Engineer: The target is the nitrate reductase NapAB chaperone NapD, from Sphaerotilaceae: MSVLGVVLRALPPSLPALLPKLLAEPGVDITHNPGDGRLVLVIEDTVQGSAAATLGRIAVLPELLSSTLVYEYSGPDAPAPEGHHGGHLDWRRDLTELDATRP

The starting antibody Fv, with heavy (HC) and light (LC) chains each numbered sequentially, is: VH: QVQLVQSGAEVKKPGASVKVSCKASGYTFTSYIINWVRQAPGQGLEWMGWILLSNGDTDYAQKVQGRVTMTADTSTSTAYMDLRSLRSDDTAVYYCARMPSRPGDYEELVWGQGTTVTVSS VL: DIVMTQTPLSLSVTPGQPASISCKSSQSVLEIAGHSLLYWYLQKPGQPPQLLIYEASNRFSGVPDRFSGSGSGTDFTLKISRVEAEDVGIYYCMQDDLLSITFGQGTKVEIK

Predicted starting complex, target first:
């Protein structure tokens, strides 16, 4: 079970349009919203999809200036990736689906 | 193995600026958040802000908002903290640190050695 | 901003005796998947801070088992079961809400 901590940035006037879109996503909790355009989200895996897939949908929202992964937790019961020998998951791999220009 | 090496001590007058550098060695620089923390003589730790080196994203503590700029140069693996309009109460040791608030390898948690900045007339 | 309040601010401990440090926050510390983002640091004289406890109760690598952390919500405790001379320094709690970081005021631990 994966949990992602994400900082979003938007212009403050964009928040009324942005917030409903975030709350419509499964497994999203807005943990900090000081009202100045910065938001902290916690995104969990759900039966509907992974936290990474949810972040991928959020990261392309037109209201956003940026999205930044700042925390990741993978539970001890997370399945090991096929084709890699039982190693610790690199959280950057989950972000590669969001950035095709990575080296 | 992993080290953060900071620039040397600085003496400044009120109203001047200081730019402290923090050079990383041993690992790829752009994958991590660098925090800046200061400590006035005989006082506790005060967080100043962080920078995500992959995209330059920052957040600053309210007390220094408007006076601080944090940047990075990935080609030299160096983070910078520029503090402007210095006051005597900015006298402190300034640390850069990789801290546990970032996804990644906990074995890379390290603090720089500190940079003493003295602001006096 | 969340305020982190440590008590006591100073301890003088006979070697081999226990010590206990309280950290209280003005609002609930962020909890993710059952883990409170609350940290304990030790700053020994003349050194940068070093991590002791992460996520309220987990000892960092190499930290002796005489150190233990506990708590949730707004109340957290660091305990040292038997204080040794090498434990002298200033102990800080730290919260992280993934946007900003706040330290407690520090608790100075000395050998009596």
């Amino acid at each position: 079970m994966s949990v992602l901590g994400v900082v979003l940035r938007a212009l403050p006037p964009s928040l009324p349009a942005l917030l409903p879109k975030l709350l419509a996503e499964p497994g999203v909790d807005i943990t900090h919203n000081p009202g100045d355009g910065r938001l902290v989200l916690v995104i969990e895996d759900t039966v509907q999809g992974s936290a990474a897939a949810t972040l991928g949908r959020i990261a392309v929202l037109p209201e956003l200036l940026s999205s930044t992964l700042v925390y990741e937790y993978s539970g001890p019961d997370a399945p090991a990736p096929e084709g890699h020998h039982g190693g610790h998951l690199d959280w950057r791999r989950d972000l590669t689906e969001l950035d095709a220009t990575r080296p | 193995q992993v080290q953060l090496v900071q620039s040397g001590a600085e003496v400044k007058k009120p109203g001047a600026s200081v730019k402290v550098s923090c050079k990383a060695s041993g690992y790829t620089f752009t994958s991590y958040i660098i925090n800046w923390v200061r400590q006035a003589p005989g006082q506790g730790l005060e967080w100043m802000g962080w920078i995500l080196l992959s995209n330059g994203d920052t957040d600053y503590a309210q007390k220094v908002q408007g006076r601080v700029t944090m940047t990075a140069d990935t080609s030299t693996s160096t983070a910078y903290m520029d503090l402007r309009s210095l006051r005597s109460d900015d006298t402190a040791v300034y640390y850069c640190a990789r801290m546990p608030s970032r996804p990644g390898d906990y074995e890379e948690l390290v603090w720089g050695q500190g940079t003493t900045v003295t602001v006096s007339s | 901003d969340i305020v982190m309040t440590q008590t006591p601010l100073s301890l003088s401990v006979t070697p081999g005796q226990p010590a206990s440090i309280s950290c209280k926050s003005s609002q609930s510390v962020l909890e993710i998947a059952g883990h409170s983002l609350l940290y304990w640091y030790l700053q020994k004289p003349g050194q940068p801070p070093q991590l002791l406890i992460y996520e309220a109760s987990n000892r960092f690598s190499g930290v002796p088992d005489r150190f233990s952390g506990s708590g949730s919500g707004t109340d957290f405790t660091l305990k040292i079961s038997r204080v040794e001379a090498e434990d002298v320094g200033i102990y800080y709690c730290m919260q992280d809400d993934l946007l900003s970081i706040t330290f407690g005021q520090g608790t100075k631990v000395e050998i009596k």

Analyst: All structures here are modelled, so read every binding effect as a prediction rather than a measurement.

Engineer: Choose one label for the first trial, HC Asn55→Ser/HC Arg102→Glu/LC Ile32→Thr: beneficial, detrimental or neutral.

Analyst: Detrimental, by prediction. No reliable pose emerges. Previously, HC Arg102 rests on NapD Trp91 and LC Ile32 on NapD Val3, Val42 and Tyr71, while HC Asn55 has no stable partner. Reversing a charge or putting polar threonine on that hydrophobic patch may be costly.

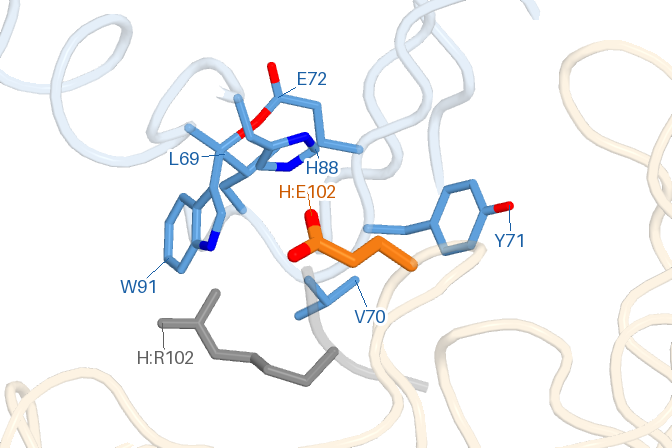
HC Arg102→Glu is shown near NapD Glu72, His88 and Trp91, with the old side chain gray, the new one orange and target residues blue. Each close-up shows one of several predicted models, with close polar atoms joined by dashes; the text follows the consensus of the predictions, so the two can differ.

Engineer: Where does HC Ile33→Leu/HC Trp50→Arg land relative to the incumbent?

Analyst: On par in the predictions, so the starting design stays. In CDR-H1, leucine turns a glancing contact with NapD Val70 into packing against Val70 and Arg92. HC Arg50 only grazes the target, like the tryptophan. HC Thr58 loses its backbone hydrogen bond to NapD Arg9, perhaps cancelling the gain.

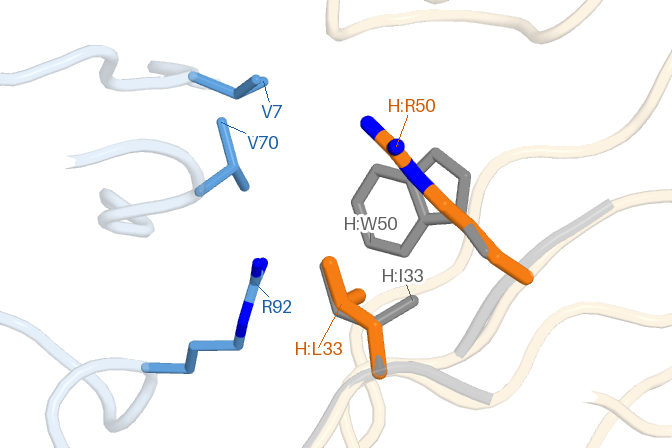
HC Ile33→Leu/HC Trp50→Arg is shown with NapD Val7, Val70 and Arg92.

Engineer: What's the binding outcome of HC Ser101→Leu/HC Pro103→Ala?

Analyst: A predicted improvement, making this the incumbent. Leucine packs against NapD Val70, which serine only brushes, and alanine meets NapD Tyr73 where proline meets Tyr71. Both CDR-H3 positions gain backbone-to-backbone hydrogen bonds with NapD Glu72, a strand residue. Proline lacks an amide hydrogen, so its removal may permit this pairing, though neither mutation is tested alone.

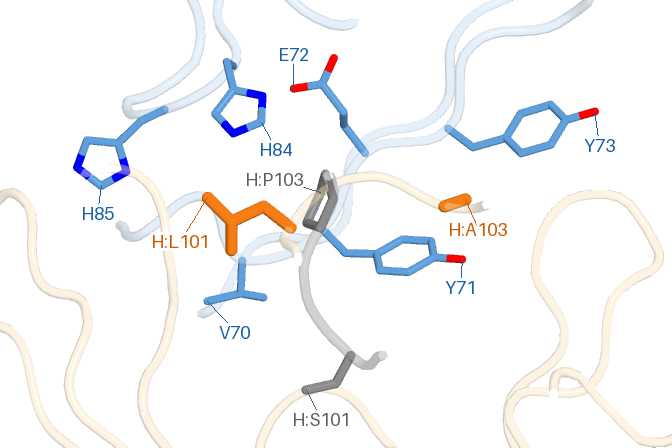
HC Ser101→Leu/HC Pro103→Ala is shown with NapD Val70, Tyr71, Glu72 and Tyr73.

Engineer: Is HC Ser31→Asn/LC Leu37→Phe beneficial, detrimental or neutral?

Analyst: Neutral, as computed, and not kept. HC position 31 has no lasting contact either way. LC Phe37 lies against NapD Tyr71 as leucine does, suggesting either hydrophobic side chain serves.

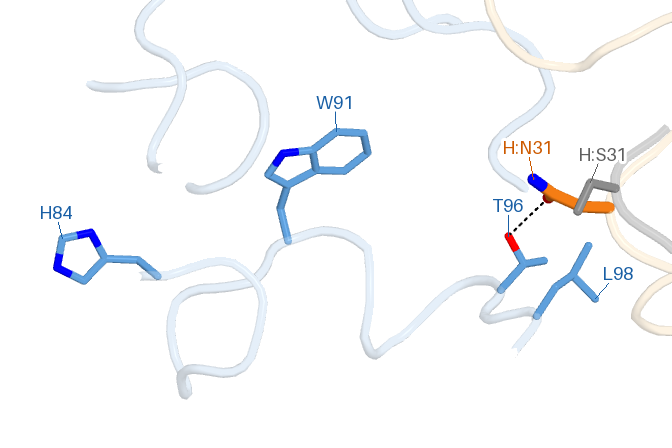
HC Ser31→Asn is shown with NapD His84, Trp91 and Thr96.

Engineer: Where does HC Ile33→Leu/HC Asp57→Ser/HC Arg102→Lys land?

Analyst: On par with the incumbent in predicted binding, so nothing carries forward. Serine preserves aspartate's hydrogen bond to NapD Thr68. Leucine loosens the contact with NapD Val70, and lysine gives up arginine's salt bridge to NapD Glu72, which therefore seems dispensable.

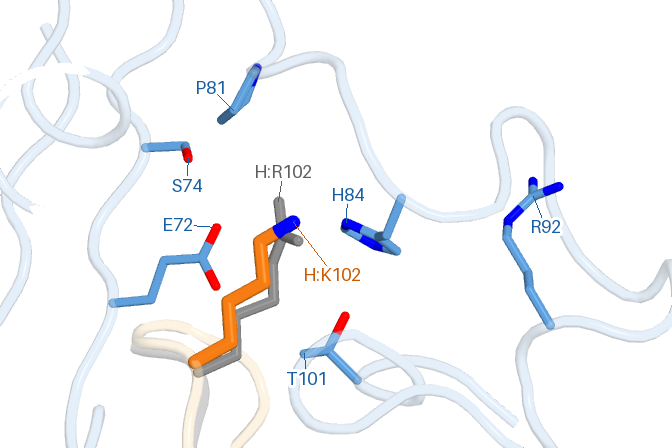
HC Arg102→Lys is shown with NapD Glu72, Ser74 and His84.

Engineer: What's the outcome of HC Leu101→Asn/LC Ala33→Lys?

Analyst: A reduction in predicted binding. HC Asn101 moves to NapD Trp91, abandoning leucine's Val70 packing and Glu72 backbone bond. LC Lys33 trades NapD Tyr73 for Val3 and a salt bridge with Glu44. The lost grip on the strand plausibly outweighs the new contacts.

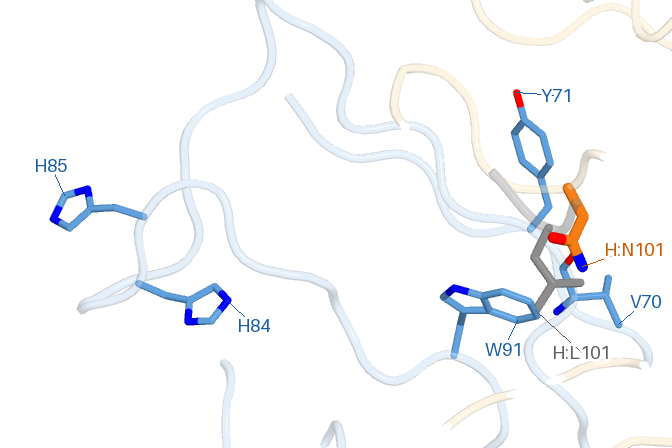
HC Leu101→Asn is shown with NapD Val70, Tyr71 and Trp91.

Engineer: Choose a label for HC Ser54→Thr/LC Ile32→Trp/LC Leu99→Asp.

Analyst: Strongly detrimental in the prediction, with no trustworthy pose. In the incumbent, HC Ser54 has no steady partner, LC Ile32 covers NapD Val3, Val42 and Tyr71, and LC Leu99 sits among NapD Val7, His32, Arg38 and Val40. Tryptophan may crowd the first site, while aspartate would bring charge against the second's valines.

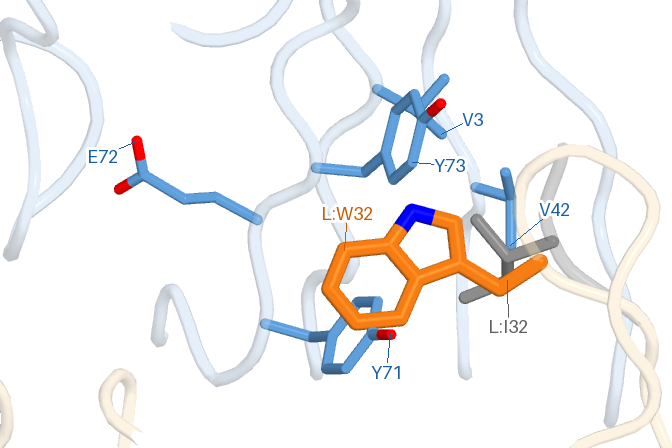
LC Ile32→Trp is shown with NapD Val3, Val42 and Tyr71.

Engineer: Where does HC Ile33→Phe/LC His35→Arg land relative to the incumbent?

Analyst: Above it, by prediction, and both mutations are kept. Phenylalanine takes over isoleucine's packing on NapD Val70. In CDR-L1, the longer arginine retains histidine's contact with NapD Tyr73 and adds a hydrogen bond to it. The pose also moves, so the credit can't be divided.

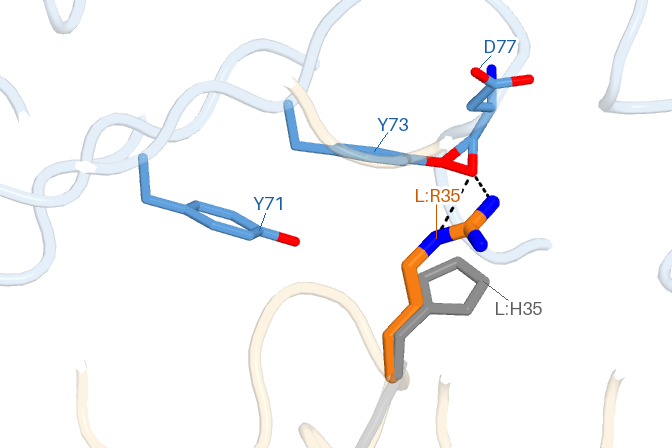
LC His35→Arg is shown with NapD Tyr71, Tyr73 and Asp77.

Engineer: What's the binding outcome of HC Trp50→Phe/LC Leu98→Ile?

Analyst: A large predicted reduction. HC position 50 still only skims NapD Arg9, but LC Ile98 loses NapD Val70 and Tyr71, keeping Val40. The backbone bonds from HC Thr58 to NapD Arg9 and HC Leu101 to NapD Glu72 also vanish. Isoleucine branches nearer the backbone, which may unsettle the fit of CDR-L3.

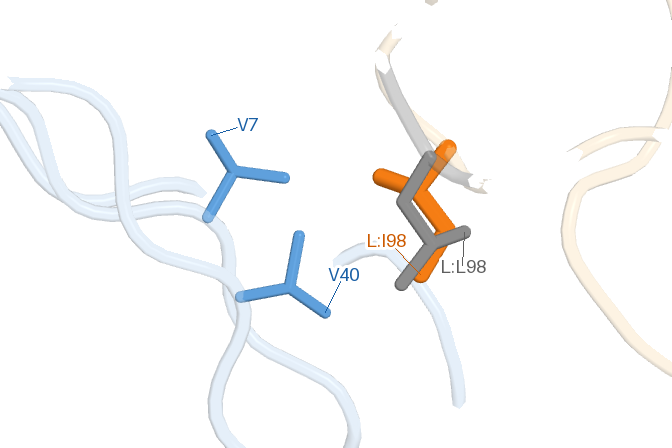
LC Leu98→Ile is shown with NapD Val7 and Val40.

Engineer: Which label fits HC Leu101→Phe/HC Asp105→Gly/LC Ala33→Pro?

Analyst: Detrimental, as modelled. HC Phe101 keeps NapD Val70 and Tyr71 and swaps Leu69 for Trp91, but both it and HC Ala103 lose their backbone bonds to NapD Glu72. The ring may be too bulky for that pairing. LC Pro33 also leaves NapD Tyr73 for Glu44, while HC position 105 stays unengaged.

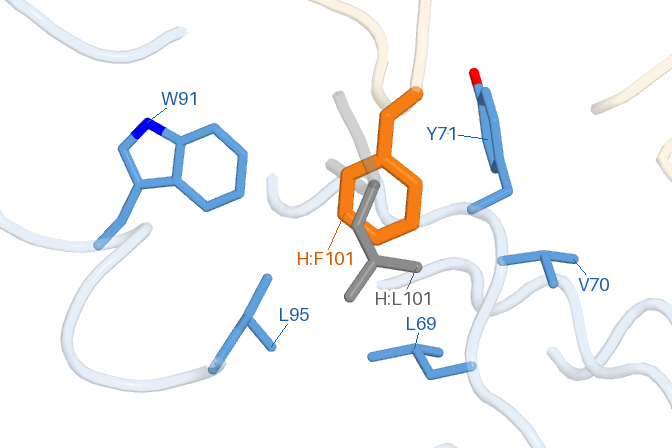
HC Leu101→Phe is shown with NapD Leu69, Val70, Tyr71 and Trp91.

Engineer: Where does HC Glu107→Lys/LC Ala33→Ser/LC Leu98→Val land?

Analyst: Far below the incumbent in predicted binding, and without a dependable pose. Beforehand, HC Glu107 has no stable contact and LC Ala33 touches NapD Tyr73. Valine, shorter than LC Leu98 and branched like isoleucine, may fail to span NapD Val40, Val70 and Tyr71, though the other mutations could contribute.

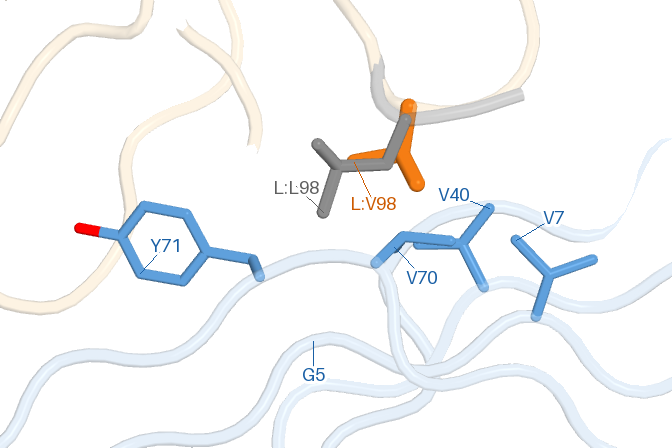
LC Leu98→Val is shown with NapD Val40, Val70 and Tyr71.

Engineer: What's the outcome of HC Leu52→Ile/HC Gly104→Asp/LC Arg35→Tyr?

Analyst: A reduction in expected binding. Tyrosine still packs against NapD Tyr73 but lacks arginine's hydrogen bond, and HC Leu101 slips off NapD Leu69. Either loss might matter. HC position 52 remains peripheral, and HC position 104 has no steady partner before or after.

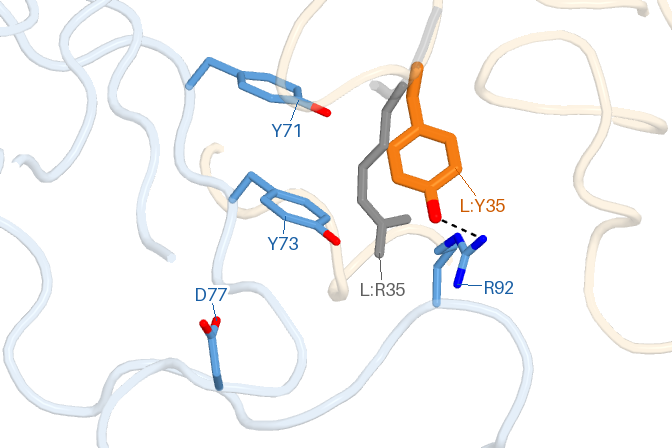
LC Arg35→Tyr is shown with NapD Tyr71, Tyr73 and Asp77.

Engineer: Is HC Glu107→Asp/LC Asp97→Asn beneficial, detrimental or neutral?

Analyst: Neutral by prediction, so the incumbent stands. HC position 107 stays unengaged, and LC position 97 only brushes NapD His32 and Val40, charged or not.

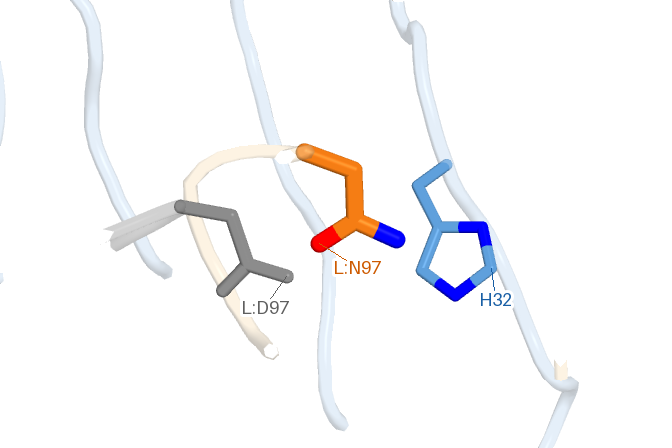
LC Asp97→Asn is shown with NapD His32.

Engineer: Where does HC Glu108→Gly/LC Leu30→Phe land against the incumbent?

Analyst: Below it, as computed. Phenylalanine keeps leucine's contact with NapD Thr31 and adds Val42, while HC position 108 has no lasting contact in either form. The contacts don't explain the decline, although glycine might loosen CDR-H3.

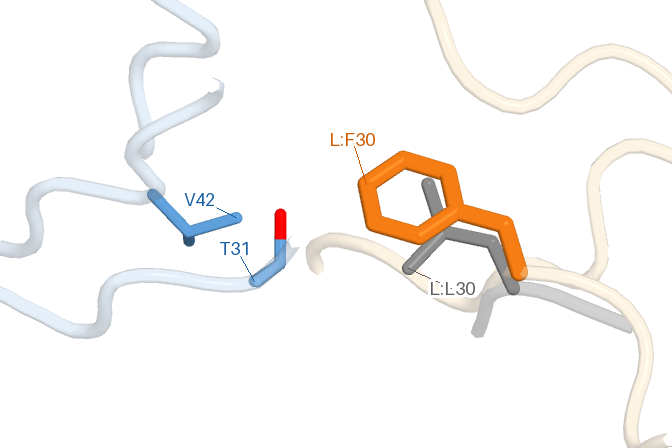
LC Leu30→Phe is shown with NapD Thr31 and Val42.

Engineer: What's the binding outcome of HC Leu52→Ile/HC Thr58→Asn?

Analyst: No meaningful shift is predicted, and neither mutation is kept. Isoleucine sits more firmly on NapD Thr68. Asparagine retains the hydrogen bond to NapD Arg9, presumably because a backbone bond needn't depend on threonine's side chain.

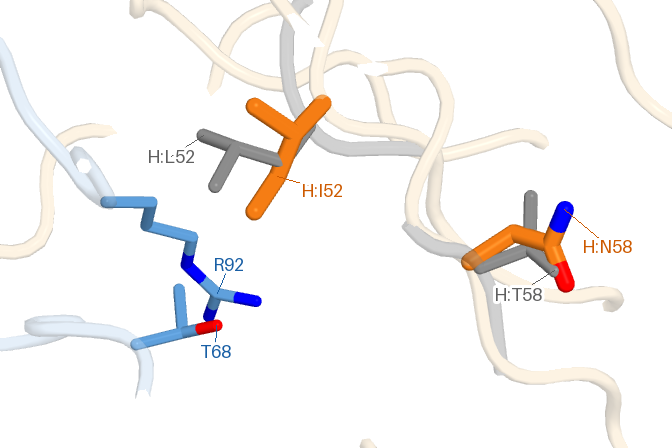
HC Leu52→Ile/HC Thr58→Asn is shown with NapD Thr68 and Arg92.

Engineer: Choose a label for HC Phe29→Met/HC Thr30→Ser/HC Asp57→Asn.

Analyst: Detrimental, in the prediction. Methionine loses phenylalanine's packing on NapD Leu95, and serine gains only a faint touch on NapD Asp90. Asparagine keeps the bond to NapD Thr68 but drops the Arg9 salt bridge. That charge may matter here; HC Ser57 appears in an earlier neutral trial, but against an incumbent lacking this bridge.

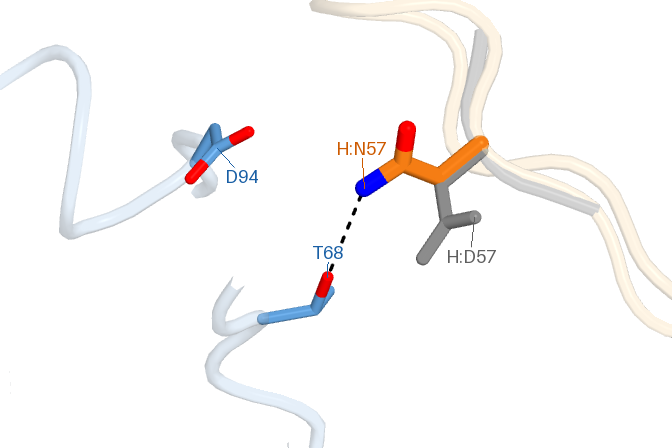
HC Asp57→Asn is shown with NapD Thr68 and Asp94.

Engineer: Where does HC Met99→Trp/LC Ala33→Lys/LC Asp97→Asn land?

Analyst: Above the incumbent in predicted binding, and it takes over. Lysine keeps alanine's contact with NapD Tyr73, reaches Val3 and forms a salt bridge with Glu44. HC position 99 shows no stable contact, and LC position 97 remains marginal. The bridge is a plausible contributor, but it isn't isolated, and it also forms in the losing trial with HC Asn101.

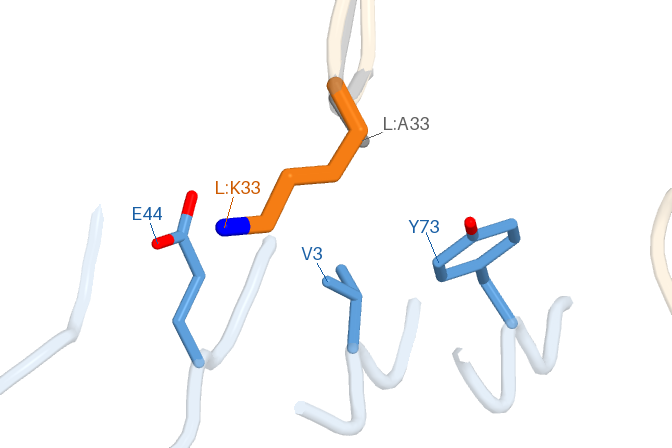
LC Ala33→Lys is shown with NapD Val3, Glu44 and Tyr73.

Engineer: What's the outcome of HC Ala103→Asn/LC Asn97→Ile?

Analyst: A large reduction in predicted binding. HC Asn103 keeps the backbone bond to NapD Glu72 and adds a hydrogen bond to the backbone of NapD Ser74, but loses alanine's packing on NapD Tyr71 and Tyr73. A polar bond may be poor compensation for that snug fit. LC Ile97 still only grazes NapD His32 and Val40.

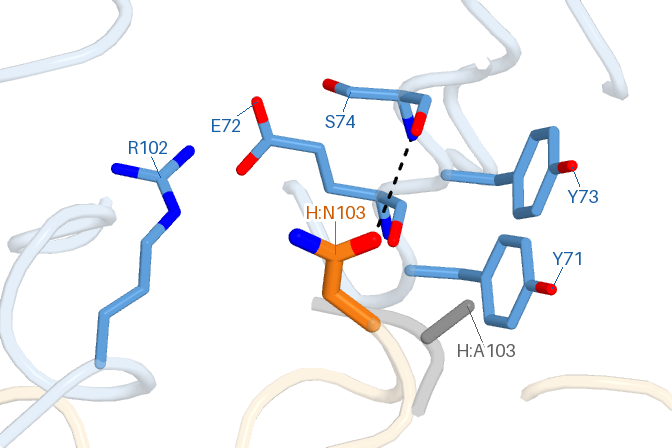
HC Ala103→Asn is shown with NapD Tyr71, Glu72, Tyr73 and Ser74.

Engineer: Which design is best overall?

Analyst: The one carrying HC Ile33→Phe/HC Met99→Trp/HC Ser101→Leu/HC Pro103→Ala and LC Ala33→Lys/LC His35→Arg/LC Asp97→Asn. It is predicted to bind far better than the start, with moderate confidence in the modelled interface.

Its sequence is: VH: QVQLVQSGAEVKKPGASVKVSCKASGYTFTSYFINWVRQAPGQGLEWMGWILLSNGDTDYAQKVQGRVTMTADTSTSTAYMDLRSLRSDDTAVYYCARWPLRAGDYEELVWGQGTTVTVSS VL: DIVMTQTPLSLSVTPGQPASISCKSSQSVLEIKGRSLLYWYLQKPGQPPQLLIYEASNRFSGVPDRFSGSGSGTDFTLKISRVEAEDVGIYYCMQDNLLSITFGQGTKVEIK

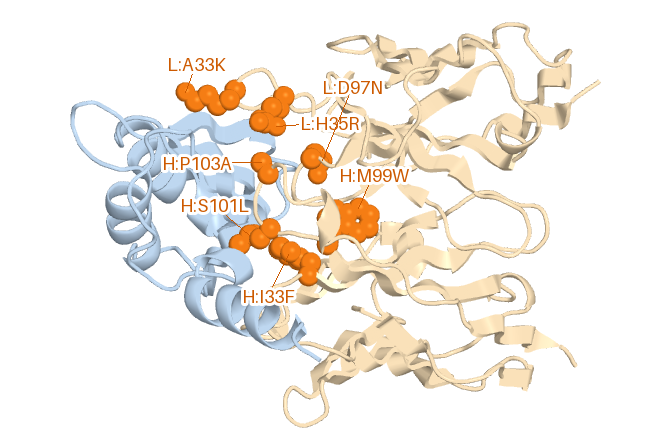
The whole final complex shows NapD in pale blue and the antibody in pale orange, with side chains that differ from the start as orange spheres.

Engineer: What does this target want from a binder?

Analyst: The predictions favor close hydrophobic packing and backbone pairing along NapD's strand from Leu69 to Tyr73. Leucine at HC 101 and small alanine at HC 103 supply both, with HC Phe33 and Trp50 against NapD Val70. Aliphatic LC Ile32, Leu98 and Leu99 cover the target's Val3, Val7, Val40, Val42 and Tyr71, while LC Arg35 rests on NapD Tyr73.

Around that patch they favor complementary charges: HC Asp57 facing NapD Arg9, HC Asp59 facing NapD Arg9 and Arg38, and LC Lys33 facing NapD Glu44.

They disfavor asparagine or phenylalanine at HC 101, asparagine at HC 103, beta-branched residues at LC 98, threonine or tryptophan at LC 32, and aspartate at LC 99. Each of these preferences is inferred from mutations made in combination.